User: How can a nanobody grip a surface where greasy aromatic rings lie among charged side chains and exposed loop backbone? The target is a DUF1905 domain-containing protein from Actinomycetota.

Target: MSAAFTFTATVWLWNGDSAWHFISLPEDVADEIEAITHGHTRGFGSVPVEVRSADVTWKTSIFPDRKSGTYLLPLKKQVRQDLGGCEEDSRVTVTVRIREM

Starting nanobody: QVQLQESGGGLVMTGGSLRLSCAVSGRTSDIWVMAWFRQAPGKEREFVSGMLTAFGSTYSADSVKDRFTISRDKTKNTVYLQMNSLKPEDTAVYYCAAQSNIGENLDVKEEDFDYWGQGTQVTVSS

Modelled complex:
């Protein structure tokens, strides 16, 4: 039903504010997600996803970033704690699955 | 805690313009979305325009997207709604709202907003 994508990315901070941690999706993954979701996104263009890393699974949304041309995936505080910490410049491997719309 | 206070409502003629302000105080660093909703007499409250605070991306309801613009002044912790080409059907109480939790969806549904202002009346006369 829904496609899943696995990749490794580096954690970065938006505007240097430690409260906003993100990873960016690779260009090829972003292109596939854009193709799958074309014409079906709502609101801010966000795509609802389920994310898994190691034994941690959570639901969130990814959203397009015009500056980079890809999608950004937020790492909430509770998720970072569950993963044992995801500080700036950490590498994290995730599997992202688009949720039903 | 976050507190929201709207201002700038009033009576305006059809075709006119009005700028609403929403003063934001309290713990503002955790706010993901700022939005405006409105409620006309006898109708349900509906989404008007919203902004992702982290990225400045905006989204407006189709009925207003060419006429209303949401904006933010970070230095004043104030969100604005610029309303142009006003019509009688824009008559409503306008509410400022904030969403502090990155929910499972970044949606514009009323139920996803944690904080609400008291509202400001906008009346558009013929």
């Amino acid at each position: 039903m829904s496609a899943a994508f696995t990749f490794t990315a580096t954690v970065w901070l938006w505007n240097g504010d430690s409260a906003w941690h993100f990873i960016s999706l690779p260009e090829d993954v972003a292109d596939e997600i854009e193709a799958i979701t074309h014409g079906h996104t709502r609101g801010f263009g966000s795509v609802p996803v389920e994310v898994r890393s190691a034994d941690v699974t959570w639901k969130t949304s990814i959203f397009p970033d015009r500056k980079s041309g890809t999608y950004l995936l937020p790492l909430k505080k509770q998720v970072r704690q569950d993963l044992g910490g995801c500080e700036e410049d950490s590498r994290v491997t995730v599997t992202v699955r688009i949720r039903e719309m | 805690q976050v507190q929201l206070q709207e201002s700038g409502g009033g009576l305006v003629m059809t075709g006119g313009s009005l700028r609403l302000s929403c003063a934001v105080s309290g713990r503002t660093s955790d706010i993901w979305v700022m939005a405006w909703f409105r409620q006309a007499p006898g109708k349900e409250r509906e989404f008007v325009s919203g902004m992702l605070t982290a990225f400045g991306s905006t989204y407006s309801a189709d009925s207003v997207k060419d006429r209303f613009t949401i904006s933010r002044d970070k230095t004043k912790n104030t969100v604005y709604l610029q309303m142009n080409s006003l019509k009688p059907e824009d008559t409503a109480v306008y509410y400022c709202a904030a969403q502090s939790n990155i929910g499972e969806n970044l949606d514009v549904k009323e139920e996803d907003f944690d904080y609400w202002g008291q509202g400001t009346q906008v009346t558009v006369s013929s």

Model: It has to cover the rings while leaving polar groups a partner or access to water. All structures and binding effects here are computed estimates that would need testing by experiment. Numbering is sequential along each chain. Each candidate is compared with the parent sequence, the best nanobody so far, and its mutations carry forward only if it improves on that parent.

User: Does G103P do anything to binding? This CDR3 glycine grazes target Thr60 and Lys76.

Model: Not really, it's predicted to be neutral. Proline only brushes target Thr60 and Ser61, and the loop seems to tolerate stiffening here.

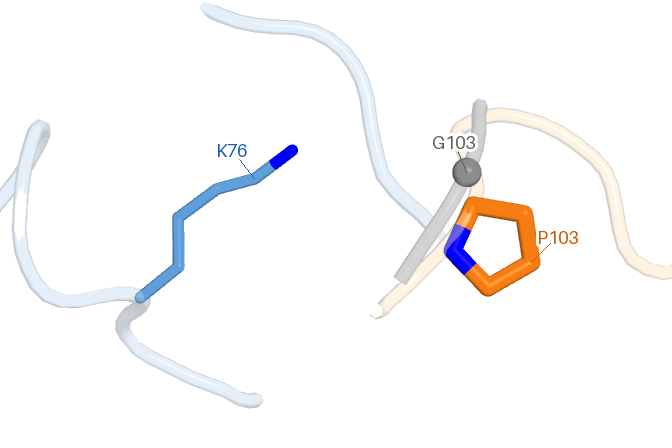
G103P beside target Lys76, with the old residue gray, the new one orange and the target blue. Here and below, any dashes link polar atoms that lie close in one sampled model; the text counts only contacts that most of the models share.

User: True or false: F55K with Y59K would outperform the parent. In CDR2, Phe55 rests against target Trp14, Phe22, Phe63 and Leu72, and Tyr59 against target Gly43 and Phe44.

Model: False, it's expected to underperform. No reliable pose emerges, though trading both rings for lysines may sacrifice packing without compensation.

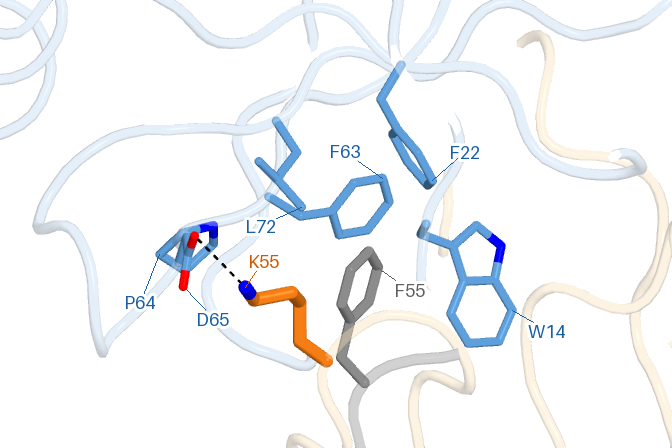
F55K among target Trp14, Phe22, Phe63 and Leu72.

User: How's binding affected by W32S, G50L and N105Y? Binder Trp32 lies against target Trp20 and Phe22, Gly50 skims target Phe44, and Asn105 hydrogen-bonds to target Arg99.

Model: Very negatively, in the prediction. The pose is uncertain, so lost aromatic packing, crowding and a lost hydrogen bond are only possible explanations.

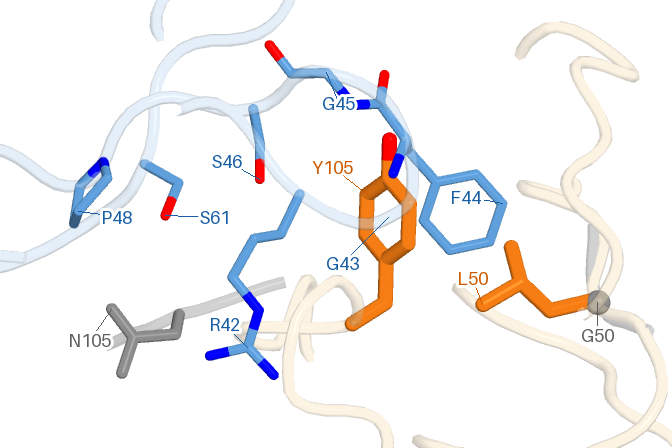
N105Y and G50L laid onto the parent's pose, near target Arg42, Phe44, Pro48 and Ser61.

User: Do G50A, F55R and Y59D change anything? The binder's Gly50 and Tyr59 border target Phe44, while its Phe55 meets the aromatic cluster around target Trp14.

Model: Not really, modelled binding is about level. Arg55 forms a salt bridge with target Asp65 but approaches the target's positively charged Lys67. Ala50 and Asp59 both contact target Phe44, the aspartate hydrogen-bonding to its backbone. Gains and costs may cancel.

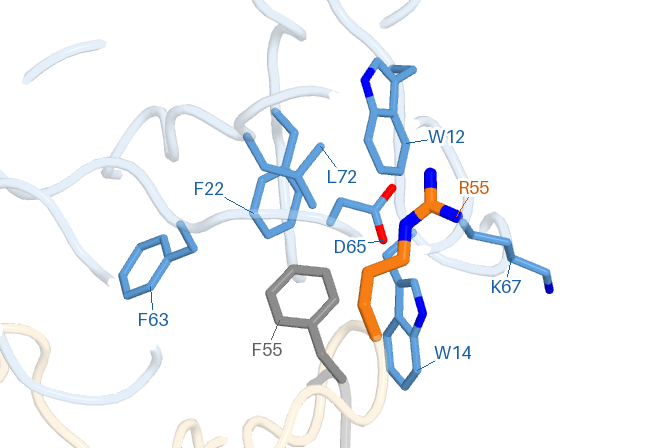
F55R near target Trp12, Trp14, Asp65 and Lys67.

User: True or false: L52S with G103T would beat the parent. Binder Leu52 presses on target Phe44, and Gly103 lies at the edge of target Thr60 and Lys76.

Model: False, it's predicted to fall short. The new contacts are uncertain, but serine may be too small and polar to cover target Phe44.

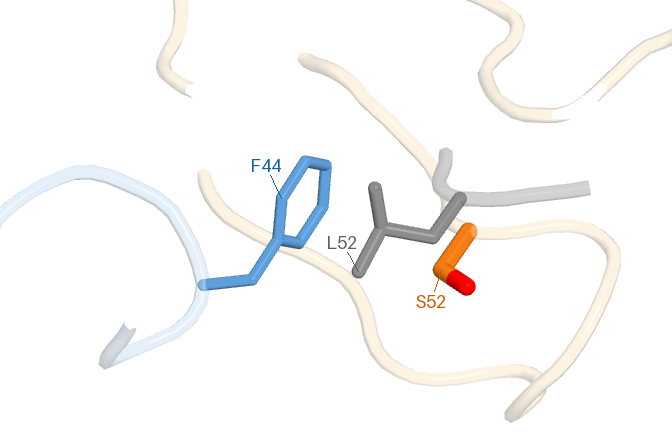
L52S beside target Phe44.

User: How do S29F, T58N and L106Y affect binding? Binder Ser29 and Thr58 graze target Trp20 and Phe44 respectively, and Leu106 leans on target Phe63.

Model: They don't, really, as computed. Phe29 makes a backbone hydrogen bond with target Trp20, Asn58 stays peripheral, and Tyr106 reaches target Ser61 as well as Phe63. The added contacts bring no evident benefit.

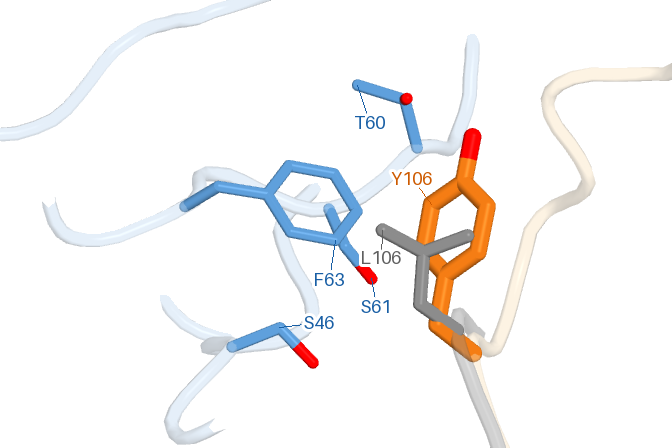
L106Y near target Ser61 and Phe63.

User: Do A54W, S57F and I102M make any difference? Binder Ala54 touches target Trp20, Ser57 skims target Phe44, and Ile102 sits against target Pro74 and Lys76, with a backbone hydrogen bond to the latter.

Model: Not really, the prediction is neutral. Trp54 meets target Trp20, Phe22 and Phe63 and makes a backbone hydrogen bond to Trp14, while Phe57 hardly engages. Met102 adds target Trp20 but loses its backbone bond, perhaps offsetting any gain.

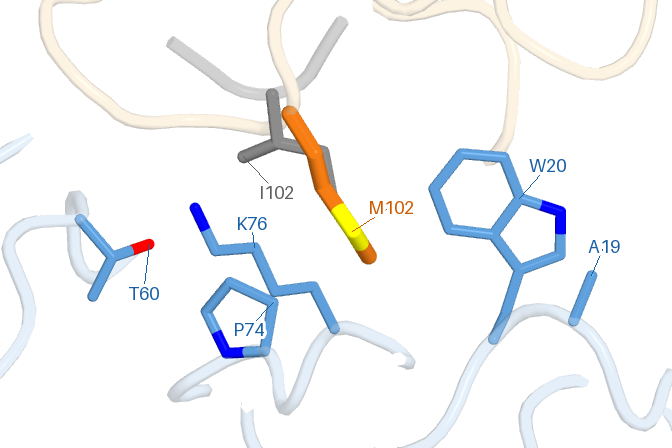
I102M near target Trp20, Pro74 and Lys76.

User: True or false: V108L would outperform the parent. This CDR3 valine only just reaches target Phe44.

Model: True, it's predicted to bind better and becomes the parent sequence. Leucine settles against target Gly43 and Phe44, and binder Leu106 gains a backbone-to-backbone hydrogen bond with that glycine. The longer side chain probably helps seat CDR3 on this target loop.

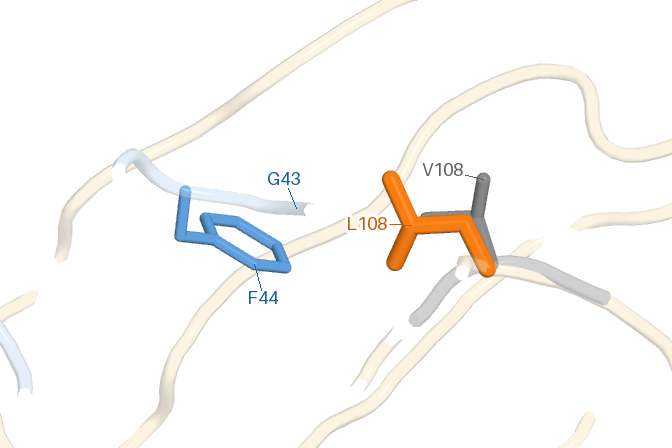
V108L beside target Gly43 and Phe44.

User: How's binding affected by A54V and S57Y? Binder Ala54 now contacts target Trp14, including through a backbone hydrogen bond, while Ser57 still skims target Phe44.

Model: Positively, in the model, and both carry forward. Val54 keeps those contacts and adds target Trp20 and Phe22. Tyr57 lies along target Arg66 and hydrogen-bonds to its backbone. Either or both could supply the gain.

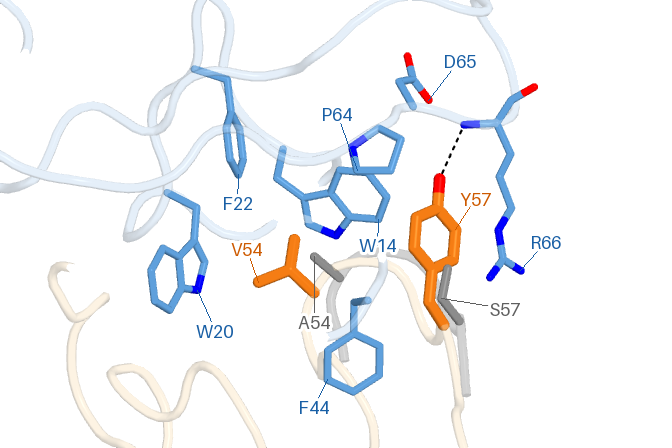
A54V and S57Y among target Trp14, Trp20, Phe22 and Arg66.

User: Do L52M and Y57S alter binding at all? Binder Leu52 spans target Phe44 and Phe63, and Tyr57 holds target Arg66.

Model: Yes, they're expected to weaken it. Met52 keeps leucine's partners, but Ser57 loses target Arg66, making the missing tyrosine the likelier cause.

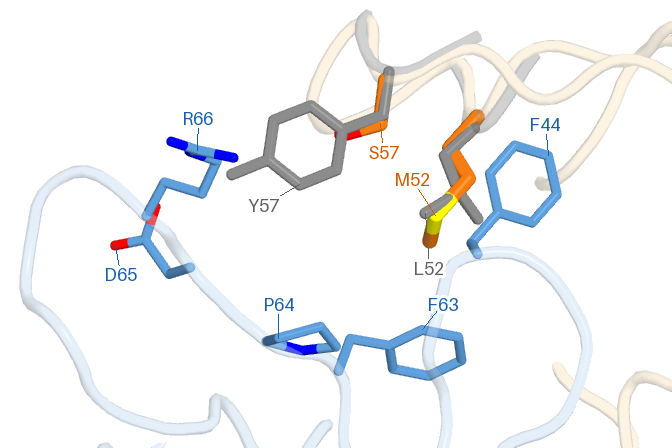
L52M and Y57S near target Phe44, Phe63 and Arg66.

User: True or false: S29M with N105V would improve on the parent. Binder Ser29 grazes target Trp20, and Asn105 hydrogen-bonds to target Arg99.

Model: False, predicted binding is far worse. Met29 makes only glancing contacts, and valine's side chain cannot hydrogen-bond. CDR3 also loses backbone bonds to target Ser61 and Gly43, suggesting that Asn105 helps position its neighbours.

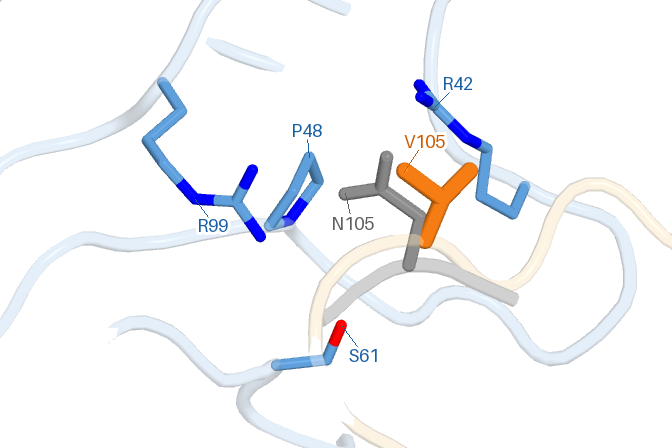
N105V near target Arg42, Ser61 and Arg99.

User: How does binding respond to F55G, Y57T and D107L? Binder Phe55 covers target Trp14, Phe22 and Leu72, Tyr57 holds target Arg66, and Asp107 forms a salt bridge with target Arg42.

Model: Very negatively, as modelled. Gly55 scarcely reaches target Trp14, Thr57 shifts to target Phe44, and Leu107 touches target Arg42 without pairing its charge. All three losses may contribute.

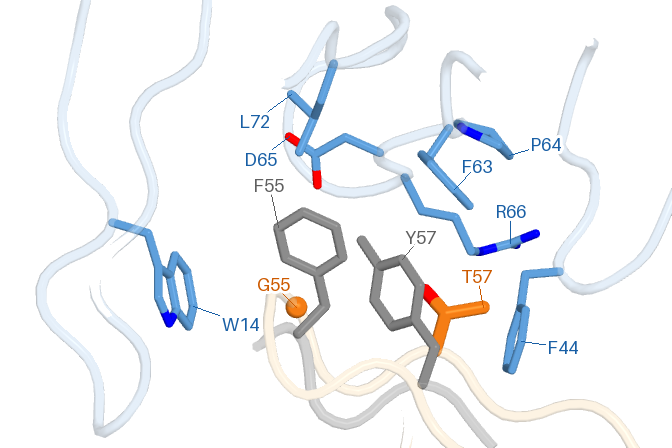
Y57T and F55G near target Trp14, Phe44, Arg66 and Leu72.

User: Do L52M, G103P and L106M do anything? Both binder leucines rest on target Phe44 and Phe63, Leu106 also shares a backbone bond with target Gly43, and Gly103 brushes target Thr60, Ser61 and Lys76.

Model: Yes, they strengthen predicted binding, and all join the parent sequence. The methionines keep those contacts, Met106 adds packing against target Gly43, and Pro103 stays peripheral. Flexible side chains may fit better here, but no single mutation can take the credit.

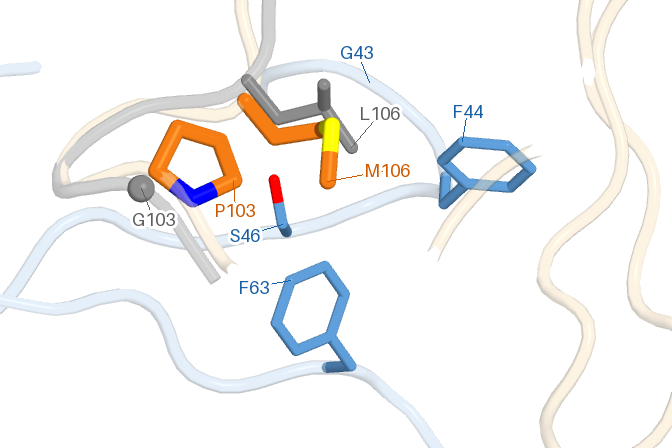
L106M and G103P with target Gly43, Phe44 and Phe63.

User: True or false: D30E, G50S and N105S would beat this parent. Binder Asp30 and Gly50 skim target Trp20 and Phe44 respectively, while Asn105 contacts target Arg42 and hydrogen-bonds to target Arg99.

Model: False, the candidate is expected to fall far behind. Glu30 has no lasting contact, Ser50 meets target Phe44, and Ser105 loses both arginines. Serine is polar but may be too short to replace asparagine.

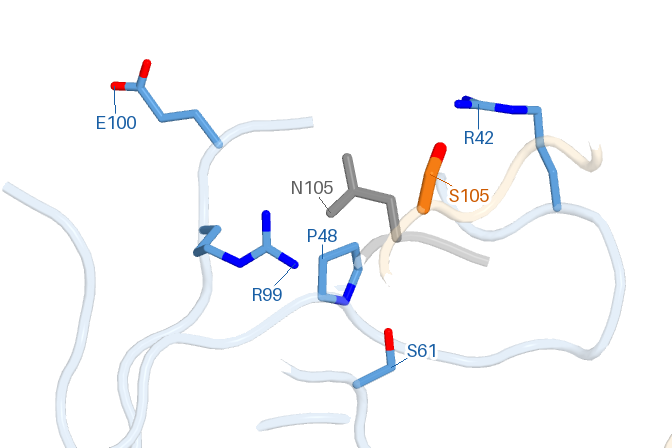
N105S near target Arg42, Pro48, Ser61 and Arg99.

User: How's binding affected by S29Y and F55R? Binder Ser29 has a backbone hydrogen bond to target Ser18, and Phe55 now leans on target Trp12, Trp14 and Leu72.

Model: Positively, by prediction, so both are kept. Tyr29 retains the bond and adds packing against target Ser18. Arg55 lies against target Trp12 and Lys67 and forms a salt bridge with target Asp65. That pairing plausibly helps, though the earlier candidate containing F55R only ties, so context may matter.

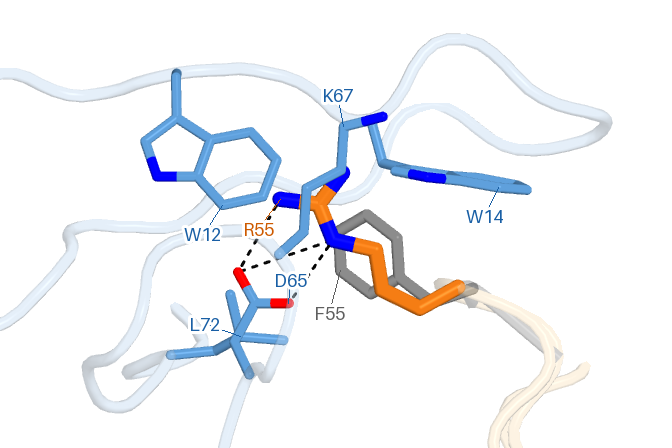
F55R among target Trp12, Asp65 and Lys67.

User: Do R55P and L108F change binding? Binder Arg55 pairs with target Asp65, and Leu108 covers target Gly43 and Phe44.

Model: Yes, computed binding weakens sharply. Phe108 keeps the same partners, while Pro55 touches target Trp14 and forfeits the salt bridge. Binder Tyr57 also loses hydrogen bonds to target Asp65 and Lys67, so proline may distort CDR2.

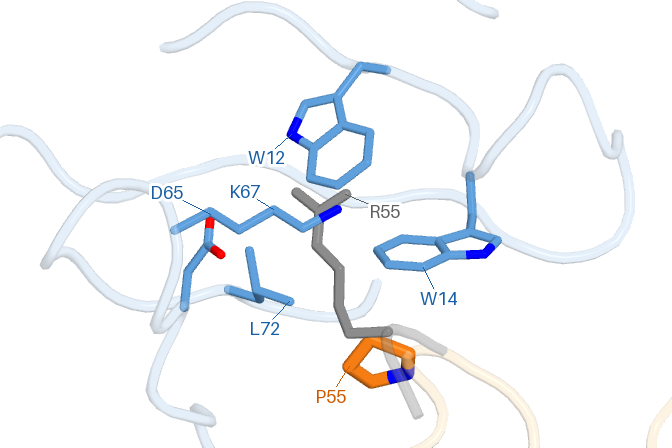
R55P near target Trp14, Asp65 and Lys67.

User: True or false: M51L with R55N would outperform the parent. Binder Met51 grazes target Phe44, and Arg55 engages target Trp12, Asp65 and Lys67.

Model: False, it's predicted to underperform. Leu51 stays marginal, and Asn55 hydrogen-bonds to the backbone of target Pro64, probably a poor exchange for arginine's packing and charge.

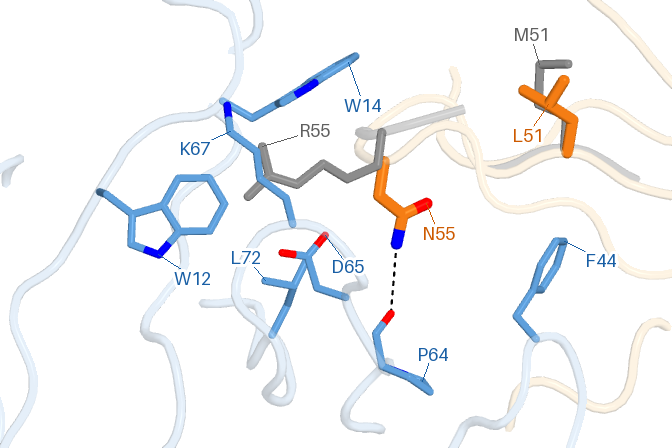
R55N and M51L with target Phe44, Pro64 and Asp65.

User: Which design comes out best overall?

Model: The one carrying S29Y, L52M, A54V, F55R, S57Y, G103P, L106M and V108L. It's predicted to bind far better than the start, with a confidently modelled interface.

Final nanobody: QVQLQESGGGLVMTGGSLRLSCAVSGRTYDIWVMAWFRQAPGKEREFVSGMMTVRGYTYSADSVKDRFTISRDKTKNTVYLQMNSLKPEDTAVYYCAAQSNIPENMDLKEEDFDYWGQGTQVTVSS

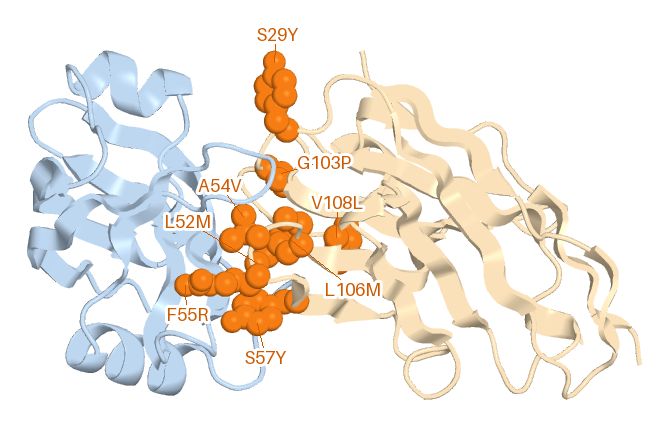
The final complex, with the target pale blue, the binder pale orange and the mutated side chains as orange spheres.

User: What does this target want from a binder?

Model: The predictions favor hydrophobic cover for its rings: binder Trp32 and Val54 over target Trp20 and Phe22, and binder Val33, Met52, Tyr59, Met106 and Leu108 around target Phe44. Binder Ile102 extends that cover to target Pro74 and Lys76.

Around this core, they favor polar side chains with enough reach: binder Arg55 and Tyr57 for the target's Asp65 to Lys67 loop, Asn105 for target Arg99, and Asp107 for target Arg42.

They disfavor candidates that replace binder Asn105, shrink Tyr57, put serine at 52, or put glycine, proline, asparagine or lysine at 55, although each of those mutations comes with others. Extra aromatic bulk alone brings no dependable predicted gain.